# Nanobody side chains at the surface of a long-chain-fatty-acid--CoA ligase

The target was a long-chain-fatty-acid--CoA ligase from Desulfobacterales bacterium, possibly a single domain of it.

Target sequence: MKNKKKRLTNTVINKKEARHLRALGHHLSPLAMLGREGAADSVLAAINDVLRKRELIKIKIQNNCPLERQEAATIVSSASGSAVVQVIGHMILLYRPNPDLPAEQRIRF

Starting nanobody, numbered sequentially along the chain: QVQLQESGGGLVQPGGSLRLSCAASGTGSLSYVVGWYRQAPGKERELVASIFKNGITVYAESVEGRFTISRDNVKNTLYLQMNSLKPEDTAMYYCRDKIEDSWGQGTQVTVSS

The predicted pose of the binder on its target:
């Protein structure tokens, strides 16, 4: 029996949530980089792994990345099921809730 | 090492449609991200649409809803379906493999009333 490909649920945030997440994310250091390989499968897998452990992460687009800012934001958010909270300069702030995390690691609104 | 050749451009009236094709040849396959760019006279070349191997697409705001990018990974071919064409869409259209940084020669699209 063939397994159907699992479809990631898109994360939706409202204006109040977005403001809260931007404030929380302001001082975050990037945890993942998009470099020469752009958003290849291995890079997307690494982003997913980080999102399993942290609901709010920052991604840096390096100068050698072949993707434009909005292109990068679209592919990483779509592939990970995360919301794009903010795109400023070469930084992308992503949010994906994870109910399986301990309560003290979860972001509250 | 991938070589790209566009086709399907032409002259069309506003509101009309065109389908661009980009055939890839050589020893390599199209990379995981490929796209269409365009350059109008006196303007910088701009991204029109990108498509990833997994099917995720990205469109410039100016063409979203009117253009559809697709790829056939078996035939190694990239397509751009352009509907509801406007004079502002007049440009030379190029396909690009973004990882190999390979460009086609371009195909002219002219939308004239």
């Amino acid at each position: 029996m063939k397994n159907k490909k699992k479809r990631l649920t898109n994360t939706v945030i409202n204006k109040k949530e977005a403001r809260h997440l931007r404030a929380l994310g302001h001082h975050l250091s990037p945890l993942a980089m998009l470099g020469r390989e752009g958003a290849a499968d291995s890079v997307l897998a690494a982003i997913n792994d980080v999102l399993r452990k942290r609901e709010l992460i920052k991604i840096k687009i390096q100068n050698n990345c072949p993707l434009e800012r909005q292109e990068a934001a679209t592919i990483v958010s779509s592939a990970s099921g995360s919301a794009v909270v903010q795109v400023i300069g070469h930084m992308i702030l992503l949010y994906r809730p994870n109910p399986d995390l301990p309560a003290e690691q979860r972001i509250r609104f | 090492q991938v070589q790209l050749q566009e086709s399907g451009g032409g002259l069309v009236q506003p509101g009309g449609s065109l389908r661009l094709s980009c055939a890839a040849s050589g020893t390599g396959s199209l990379s995981y991200v490929v796209g269409w760019y365009r350059q109008a006279p006196g303007k910088e070349r701009e991204l029109v649409a990108s498509i990833f191997k997994n099917g995720i697409t990205v469109y410039a705001e100016s063409v979203e809803g009117r253009f559809t990018i697709s790829r056939d990974n078996v035939k190694n071919t990239l397509y751009l379906q352009m509907n509801s064409l406007k004079p502002e869409d007049t440009a030379m259209y190029y396909c690009r493999d973004k990882i190999e940084d390979s460009w086609g020669q371009g195909t002219q699209v002219t939308v004239s009333s």

All structures and binding effects described here were predicted by computation, not measured.

## CDR1 and CDR2 against the target's loops and helix

The first candidate, V33Y in CDR1, was predicted to be severely damaging. Binder V33 had packed against target L67, whereas the tyrosine version had no reliable binding pose. A large aromatic ring may not fit there, and the starting design remained the current lead.

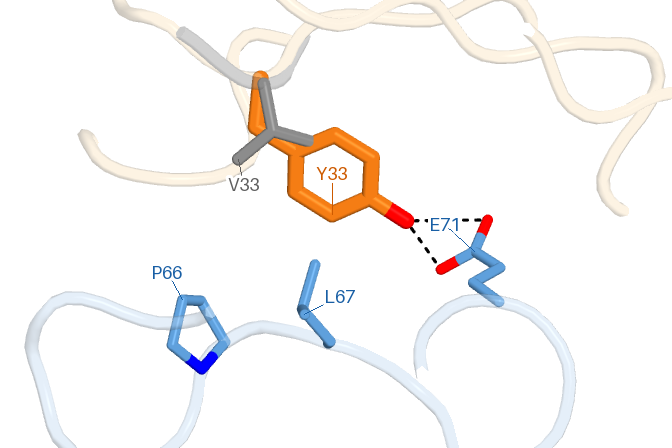
V33Y near target P66, L67 and E71, with the old side chain gray, the new one orange and target residues blue. The close-ups each come from a single predicted structure, whose polar contacts are dashed; only those that persist from model to model count as bonds in the text.

I56H, in CDR2, was predicted to weaken binding greatly. Binder I56 had rested on I75 and S78 of a target helix, but with histidine the complex could not be modelled with confidence. A flat, polar ring was probably a poor substitute for a branched hydrocarbon on this patch.

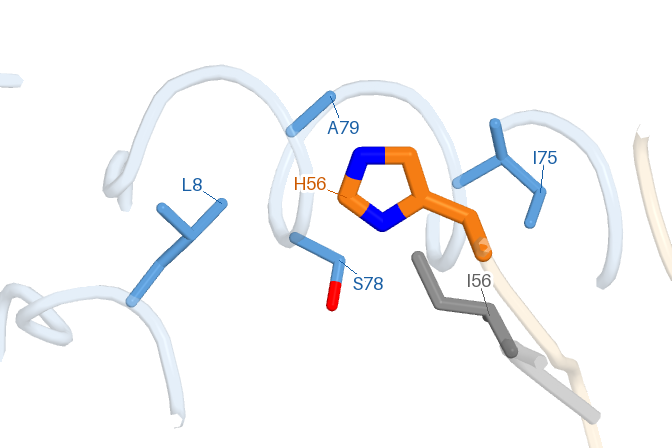
I56H beside target I75, S78 and A79.

Y32N, in CDR1, brought a large predicted gain and became the current lead. The tyrosine had packed on target A39 and A40 and hydrogen-bonded to the backbone of E37, A39 and A40. Asparagine instead bonded to the backbone of target G38, while binder I99 gained packing against target E37. A compact polar side chain may have let this loop sit more comfortably against the binder.

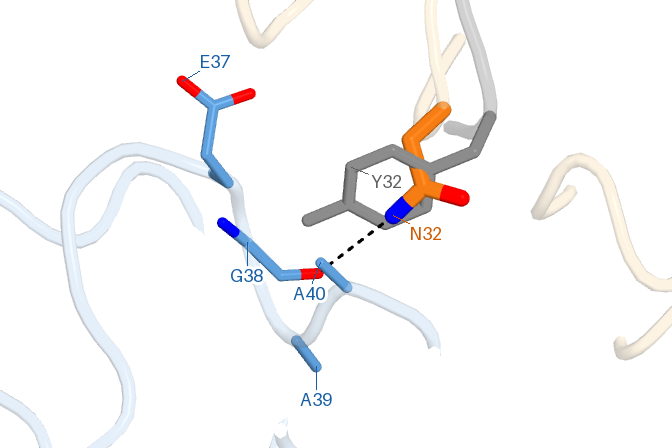
Y32N at the target loop formed by E37, G38, A39 and A40.

Predicted binding was much weaker with V33L. Leucine touched target L67 as valine had, but the pose shifted and binder N32 lost its hydrogen bond to target G38. The longer side chain apparently did not fit the interface as it then stood, and it was not kept.

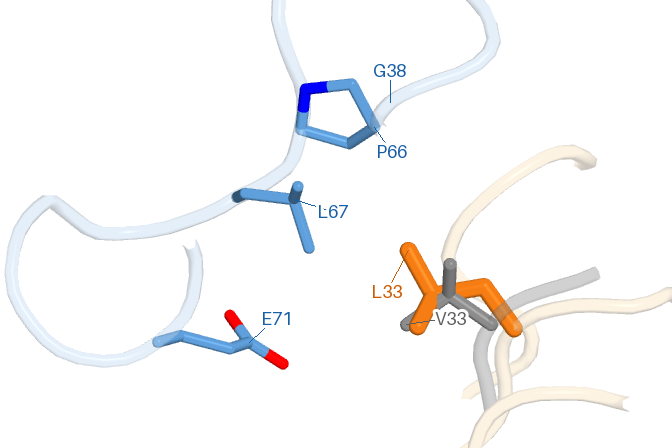
V33L with target G38, P66, L67 and E71.

## CDR2 along the helix bearing I75

I56F was predicted to destabilize the complex severely. In the current lead, binder I56 packed on target I75, S78 and A79. Phenylalanine kept those partners and reached target N3 and K5, while binder Y59 and E64 also engaged the target's N-terminal segment. Binder N32 lost its bond to target G38. A broader interface was therefore no guarantee of a better prediction.

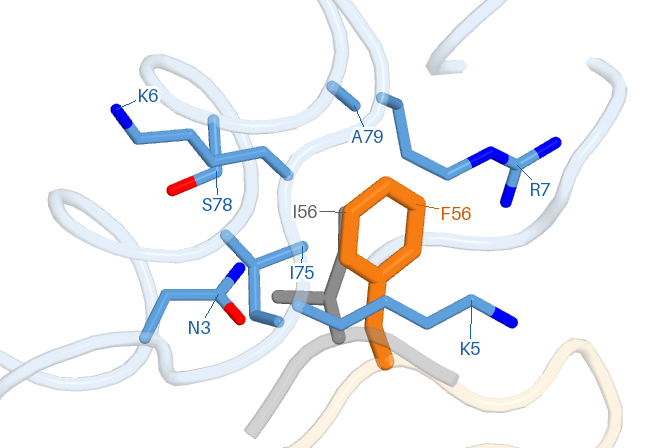
I56F among target N3, K5, I75, S78 and A79.

A large predicted loss followed F52Y. Binder F52 had packed against target L67 and I75. Tyrosine left both, packing on target A39 and hydrogen-bonding to its backbone, and the bond from binder N32 to target G38 disappeared. The hydroxyl may have drawn the ring away from its nonpolar partners.

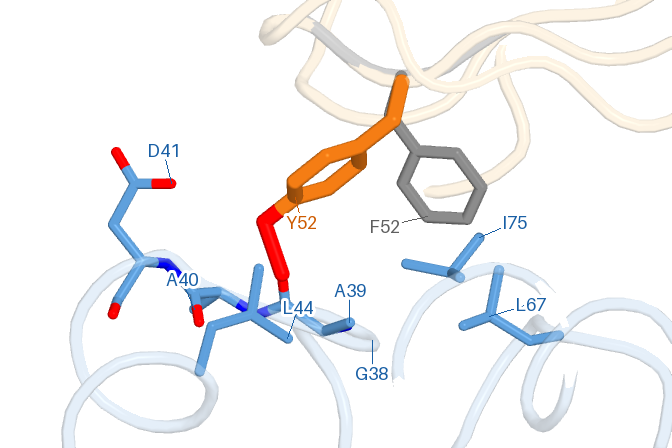
F52Y with target A39, L67 and I75.

The conservative replacement I56L was predicted to be highly damaging. Leucine retained target I75 and S78 but missed A79, the pose moved, and binder N32 released target G38. Because leucine and isoleucine are isomers, the result suggested that shape mattered here as well as hydrophobicity.

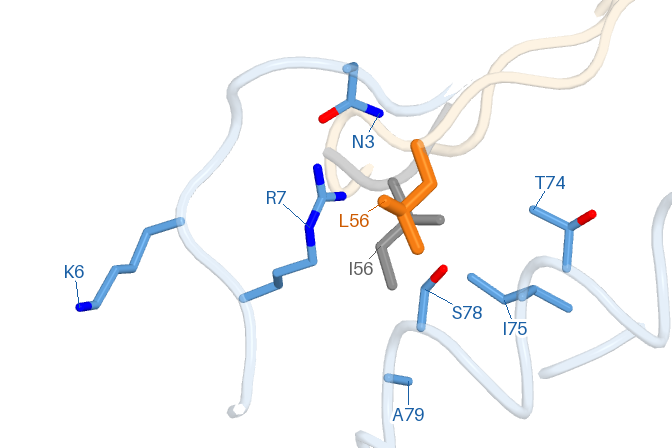
I56L beside target T74, I75, S78 and A79.

With I56R, predicted binding was far weaker. Of isoleucine's partners, arginine kept only target A79. In the shifted pose, binder N54 hydrogen-bonded to target D41 and binder V58 reached target I75, but the N32 bond to target G38 was gone. A long, charged side chain seemed ill suited to this largely nonpolar patch, and I56 stayed.

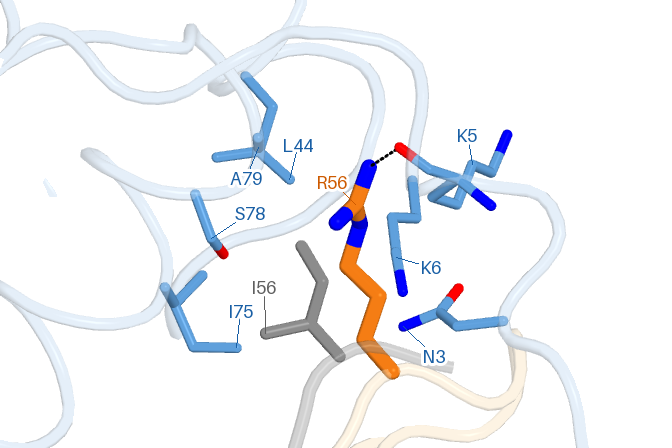
I56R near target L44, I75, S78 and A79.

The next candidate combined F52Y and G55I in CDR2 with E100R in CDR3, for a large predicted loss. Binder Y52 gave up target L67, packed on A39, L44 and I75, and hydrogen-bonded to D41 and the A39 backbone. Binder I55 only grazed target K4, and position 100 had no persistent partner before or after. The pose shifted, adding a salt bridge from binder K53 to target D41 and removing the N32 bond to target G38. F52Y had fared badly alone, but the other replacements' shares could not be separated.

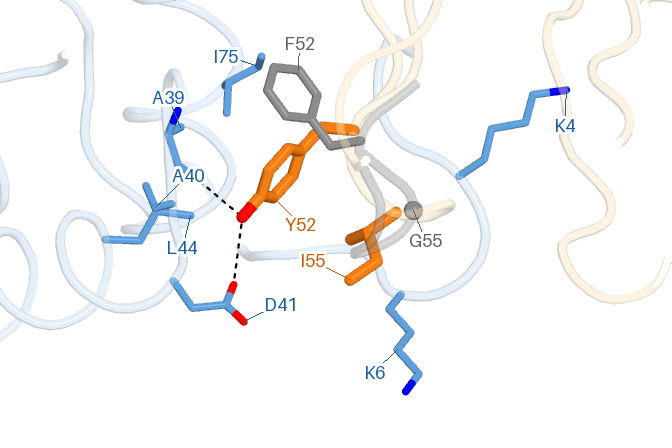
F52Y and G55I with target K4, A39, D41, L44 and I75.

## Around target E71 and the neighbouring loops

Together, I56D, K98R and I99V were predicted to destabilize the complex greatly. In the current lead, binder I56 lay on the target helix, K98 packed on target P66 and E71 and formed a salt bridge with E71, and I99 touched target E37. The candidate had no dependable pose. Placing aspartate on a nonpolar patch was a plausible cause, although no single replacement could be blamed.

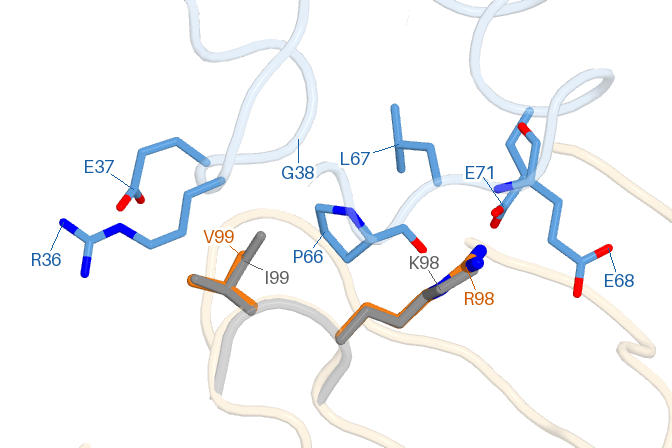
K98R and I99V laid onto the earlier design's pose, near target E37, P66 and E71.

S50Y, in CDR2, was predicted to weaken binding sharply. The small hydroxyl side chain of binder S50 had hydrogen-bonded to target E71, and no trustworthy complex emerged with tyrosine. Tyrosine also carries a hydroxyl, but at the end of a bulky ring that probably could not fit the same space.

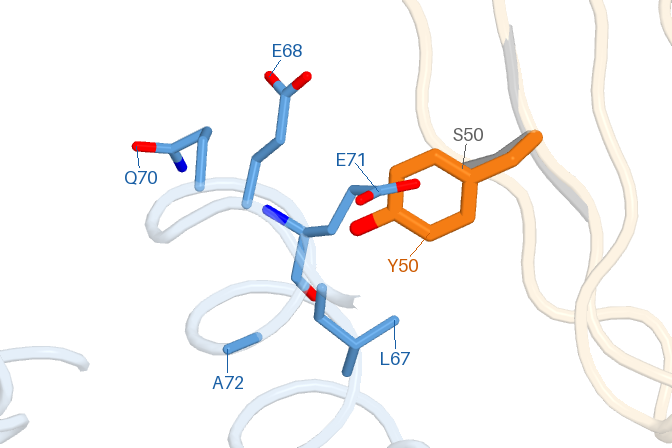
S50Y laid onto the earlier design's pose, beside target L67, E68 and E71.

For N54P, in CDR2, the predicted loss was large. Binder N54 had only brushed target D41, L44 and I75, and proline made no lasting contact. The pose changed: binder F52 traded target L67 for A39 and L44, framework L47 left target E71, and N32 left target G38. Proline restricts the backbone, so it may have acted by reshaping the loop.

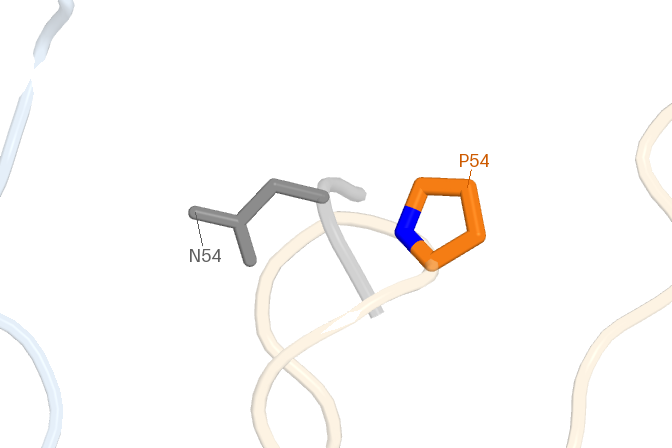
N54P with the old binder laid onto the new pose, where no target residue is close enough to be drawn.

K98N, in CDR3, was predicted to be very damaging. Lysine had supplied packing against target P66 and E71 as well as the salt bridge to E71, and without it no convincing pose was found. Asparagine is shorter and neutral, so it presumably lacked both the reach and the charge.

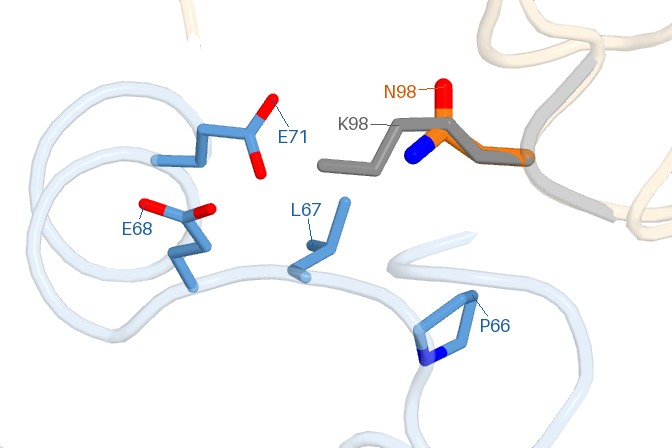
K98N laid onto the earlier design's pose, near target P66, L67 and E71.

Predicted binding fell steeply with I99S. Binder I99 had packed against target E37, which serine scarcely reached. Even a charged residue such as glutamate offers methylene groups for packing, and serine was probably too small to cover them. The current lead still carried only Y32N.

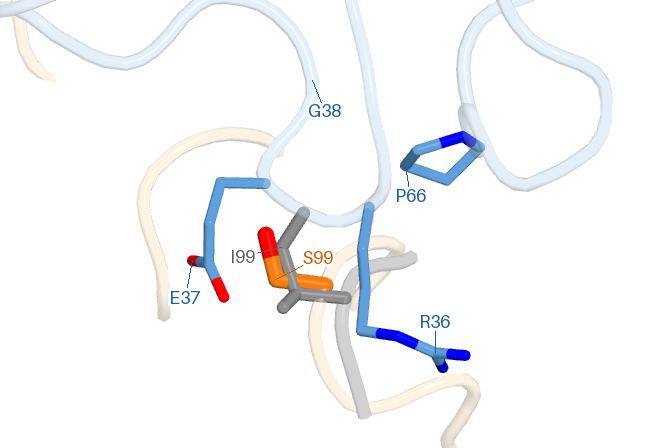
I99S near target R36, E37, G38 and P66.

## CDR2 and CDR1 between target A39 and the helix

The reversion N32Y, combined with F52Y and G55I, was predicted to weaken binding. Binder Y32 replaced the bond to target G38 with bonds to the E37 and A40 backbone and packing on A39 and A40. Binder Y52 lost target L67, packed on L44 and I75, and bonded to D41 and the A39 backbone. Position 55 still had no stable partner, while binder K53 gained a salt bridge to target D41. These additional polar contacts did not add up to a predicted advantage.

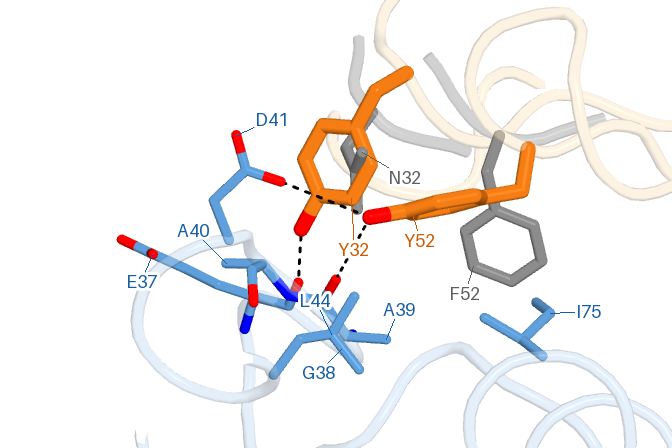
F52Y and N32Y with target E37, A39, A40, D41, L44 and I75.

F52Q, N54F and G55N together produced a large predicted loss. Binder Q52 abandoned target L67 and I75 to pack on A39 and bond to its backbone, and neither F54 nor N55 held a target contact. Binder I56 also lost target S78, and N32 lost target G38. Reduced nonpolar packing was a possible explanation, though the replacements were not tested separately.

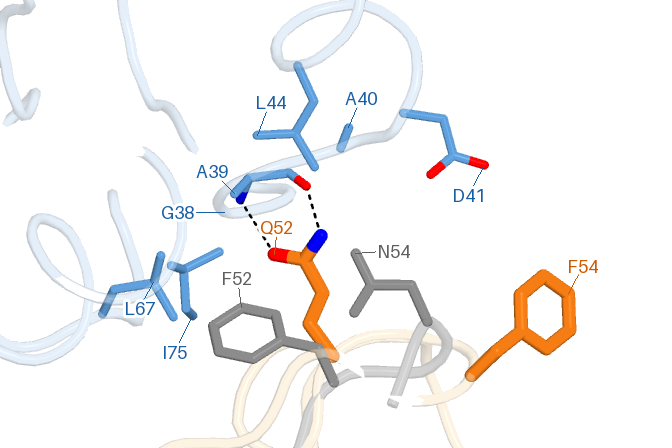
F52Q and N54F with target A39, D41, L44, L67 and I75.

G55D was predicted to destabilize the complex. Neither glycine nor aspartate consistently touched the target, yet the pose shifted. Binder F52 moved from target L67 to A39 and L44, K53 formed a salt bridge with target D41, and N32 lost target G38. The effect seemed indirect, perhaps because glycine permits backbone angles that other residues adopt less easily.

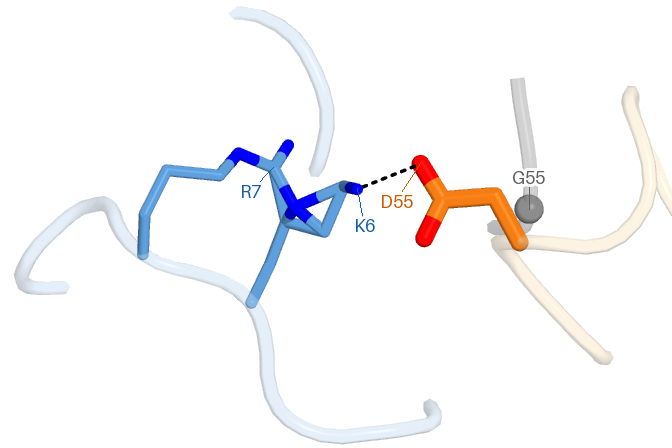
G55D with target K6 and R7.

F52L was predicted to strengthen binding and joined Y32N in the current lead. Leucine kept target I75 but gave up L67, and binder V58 gained packing on I75. A smaller, still nonpolar side chain may have let CDR2 settle against the helix. The bond from binder N32 to target G38 vanished here too, so its loss alone was unlikely to explain the earlier setbacks.

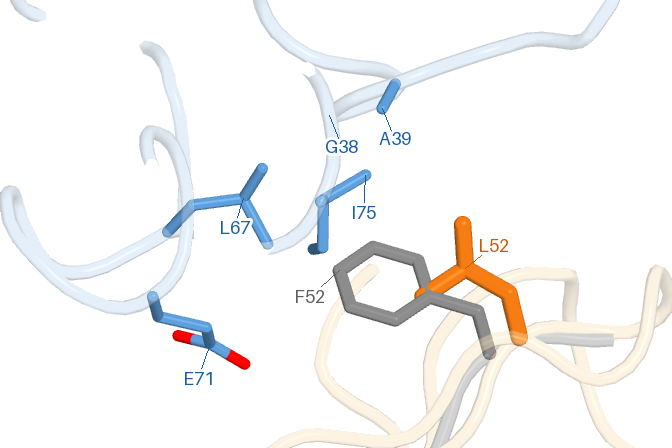
F52L with target A39, L67, E71 and I75.

The combination of V33L, T57A and V58A was predicted to be advantageous and became the current lead. Binder L33 added target P66 to the existing L67 contact, A57 merely skimmed target T74 as threonine had, and A58 kept target E71 and T74 while losing I75. Binder L52 gained target A39, and K98 gained a hydrogen bond to the target P66 backbone. V33L alone had been predicted to be very damaging, so the smaller residues at 52 and 58 may have helped accommodate it. No individual replacement could be given the credit.

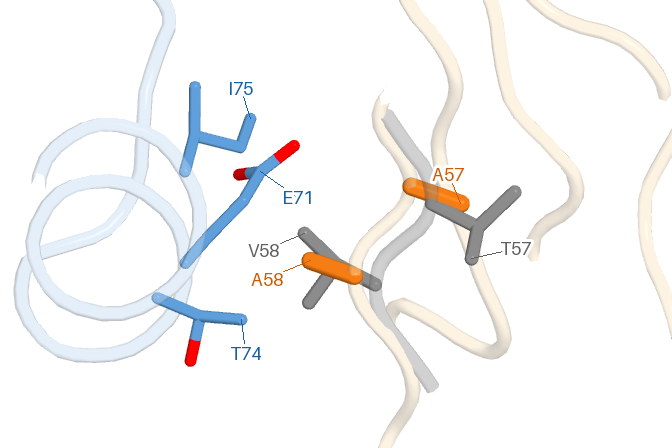
V58A and T57A beside target E71, T74 and I75.

## What this target wants from a binder

That candidate was the best overall, carrying Y32N, V33L, F52L, T57A and V58A. Its predicted binding was far stronger than that of the starting design, and its interface was modelled with confidence.

Final sequence: QVQLQESGGGLVQPGGSLRLSCAASGTGSLSNLVGWYRQAPGKERELVASILKNGIAAYAESVEGRFTISRDNVKNTLYLQMNSLKPEDTAMYYCRDKIEDSWGQGTQVTVSS

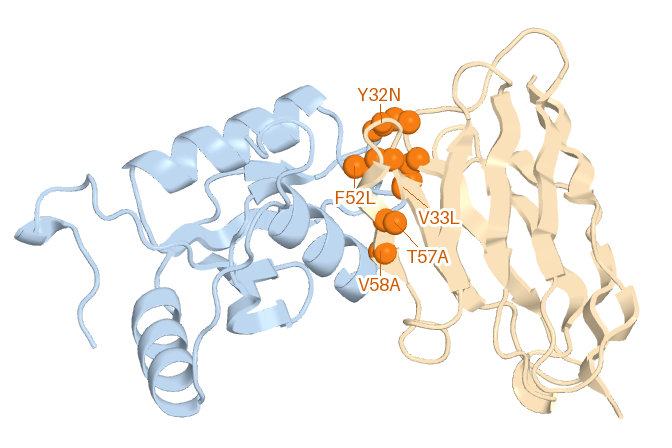
The whole final complex, with the target pale blue, the binder pale orange and side chains that differ from the start shown as orange spheres.

The predictions favored a small hydrogen-bonding serine at binder position 50 and a long, positive lysine at 98, both engaging target E71. Framework L47 packed alongside, on target E68 and E71. At the target's E37–A40 loop, they favored a compact polar asparagine at 32, which ended up bonded to the A39 backbone, and isoleucine at 99 against E37.

Elsewhere, they favored aliphatic side chains of the appropriate shape: isoleucine at binder position 56 on target I75 and A79, and leucine at 52 on target A39 and I75. Leucine at 33, against target P66 and L67, was favored only in the company of L52, A57 and A58, the last resting on target E71 and T74.

The predictions argued against tyrosine at binder positions 33, 50 and 52, against every tested substitute for I56, and against short polar residues at 98 or 99. They also favored leaving N54 and G55 in place, although these contributed little direct contact.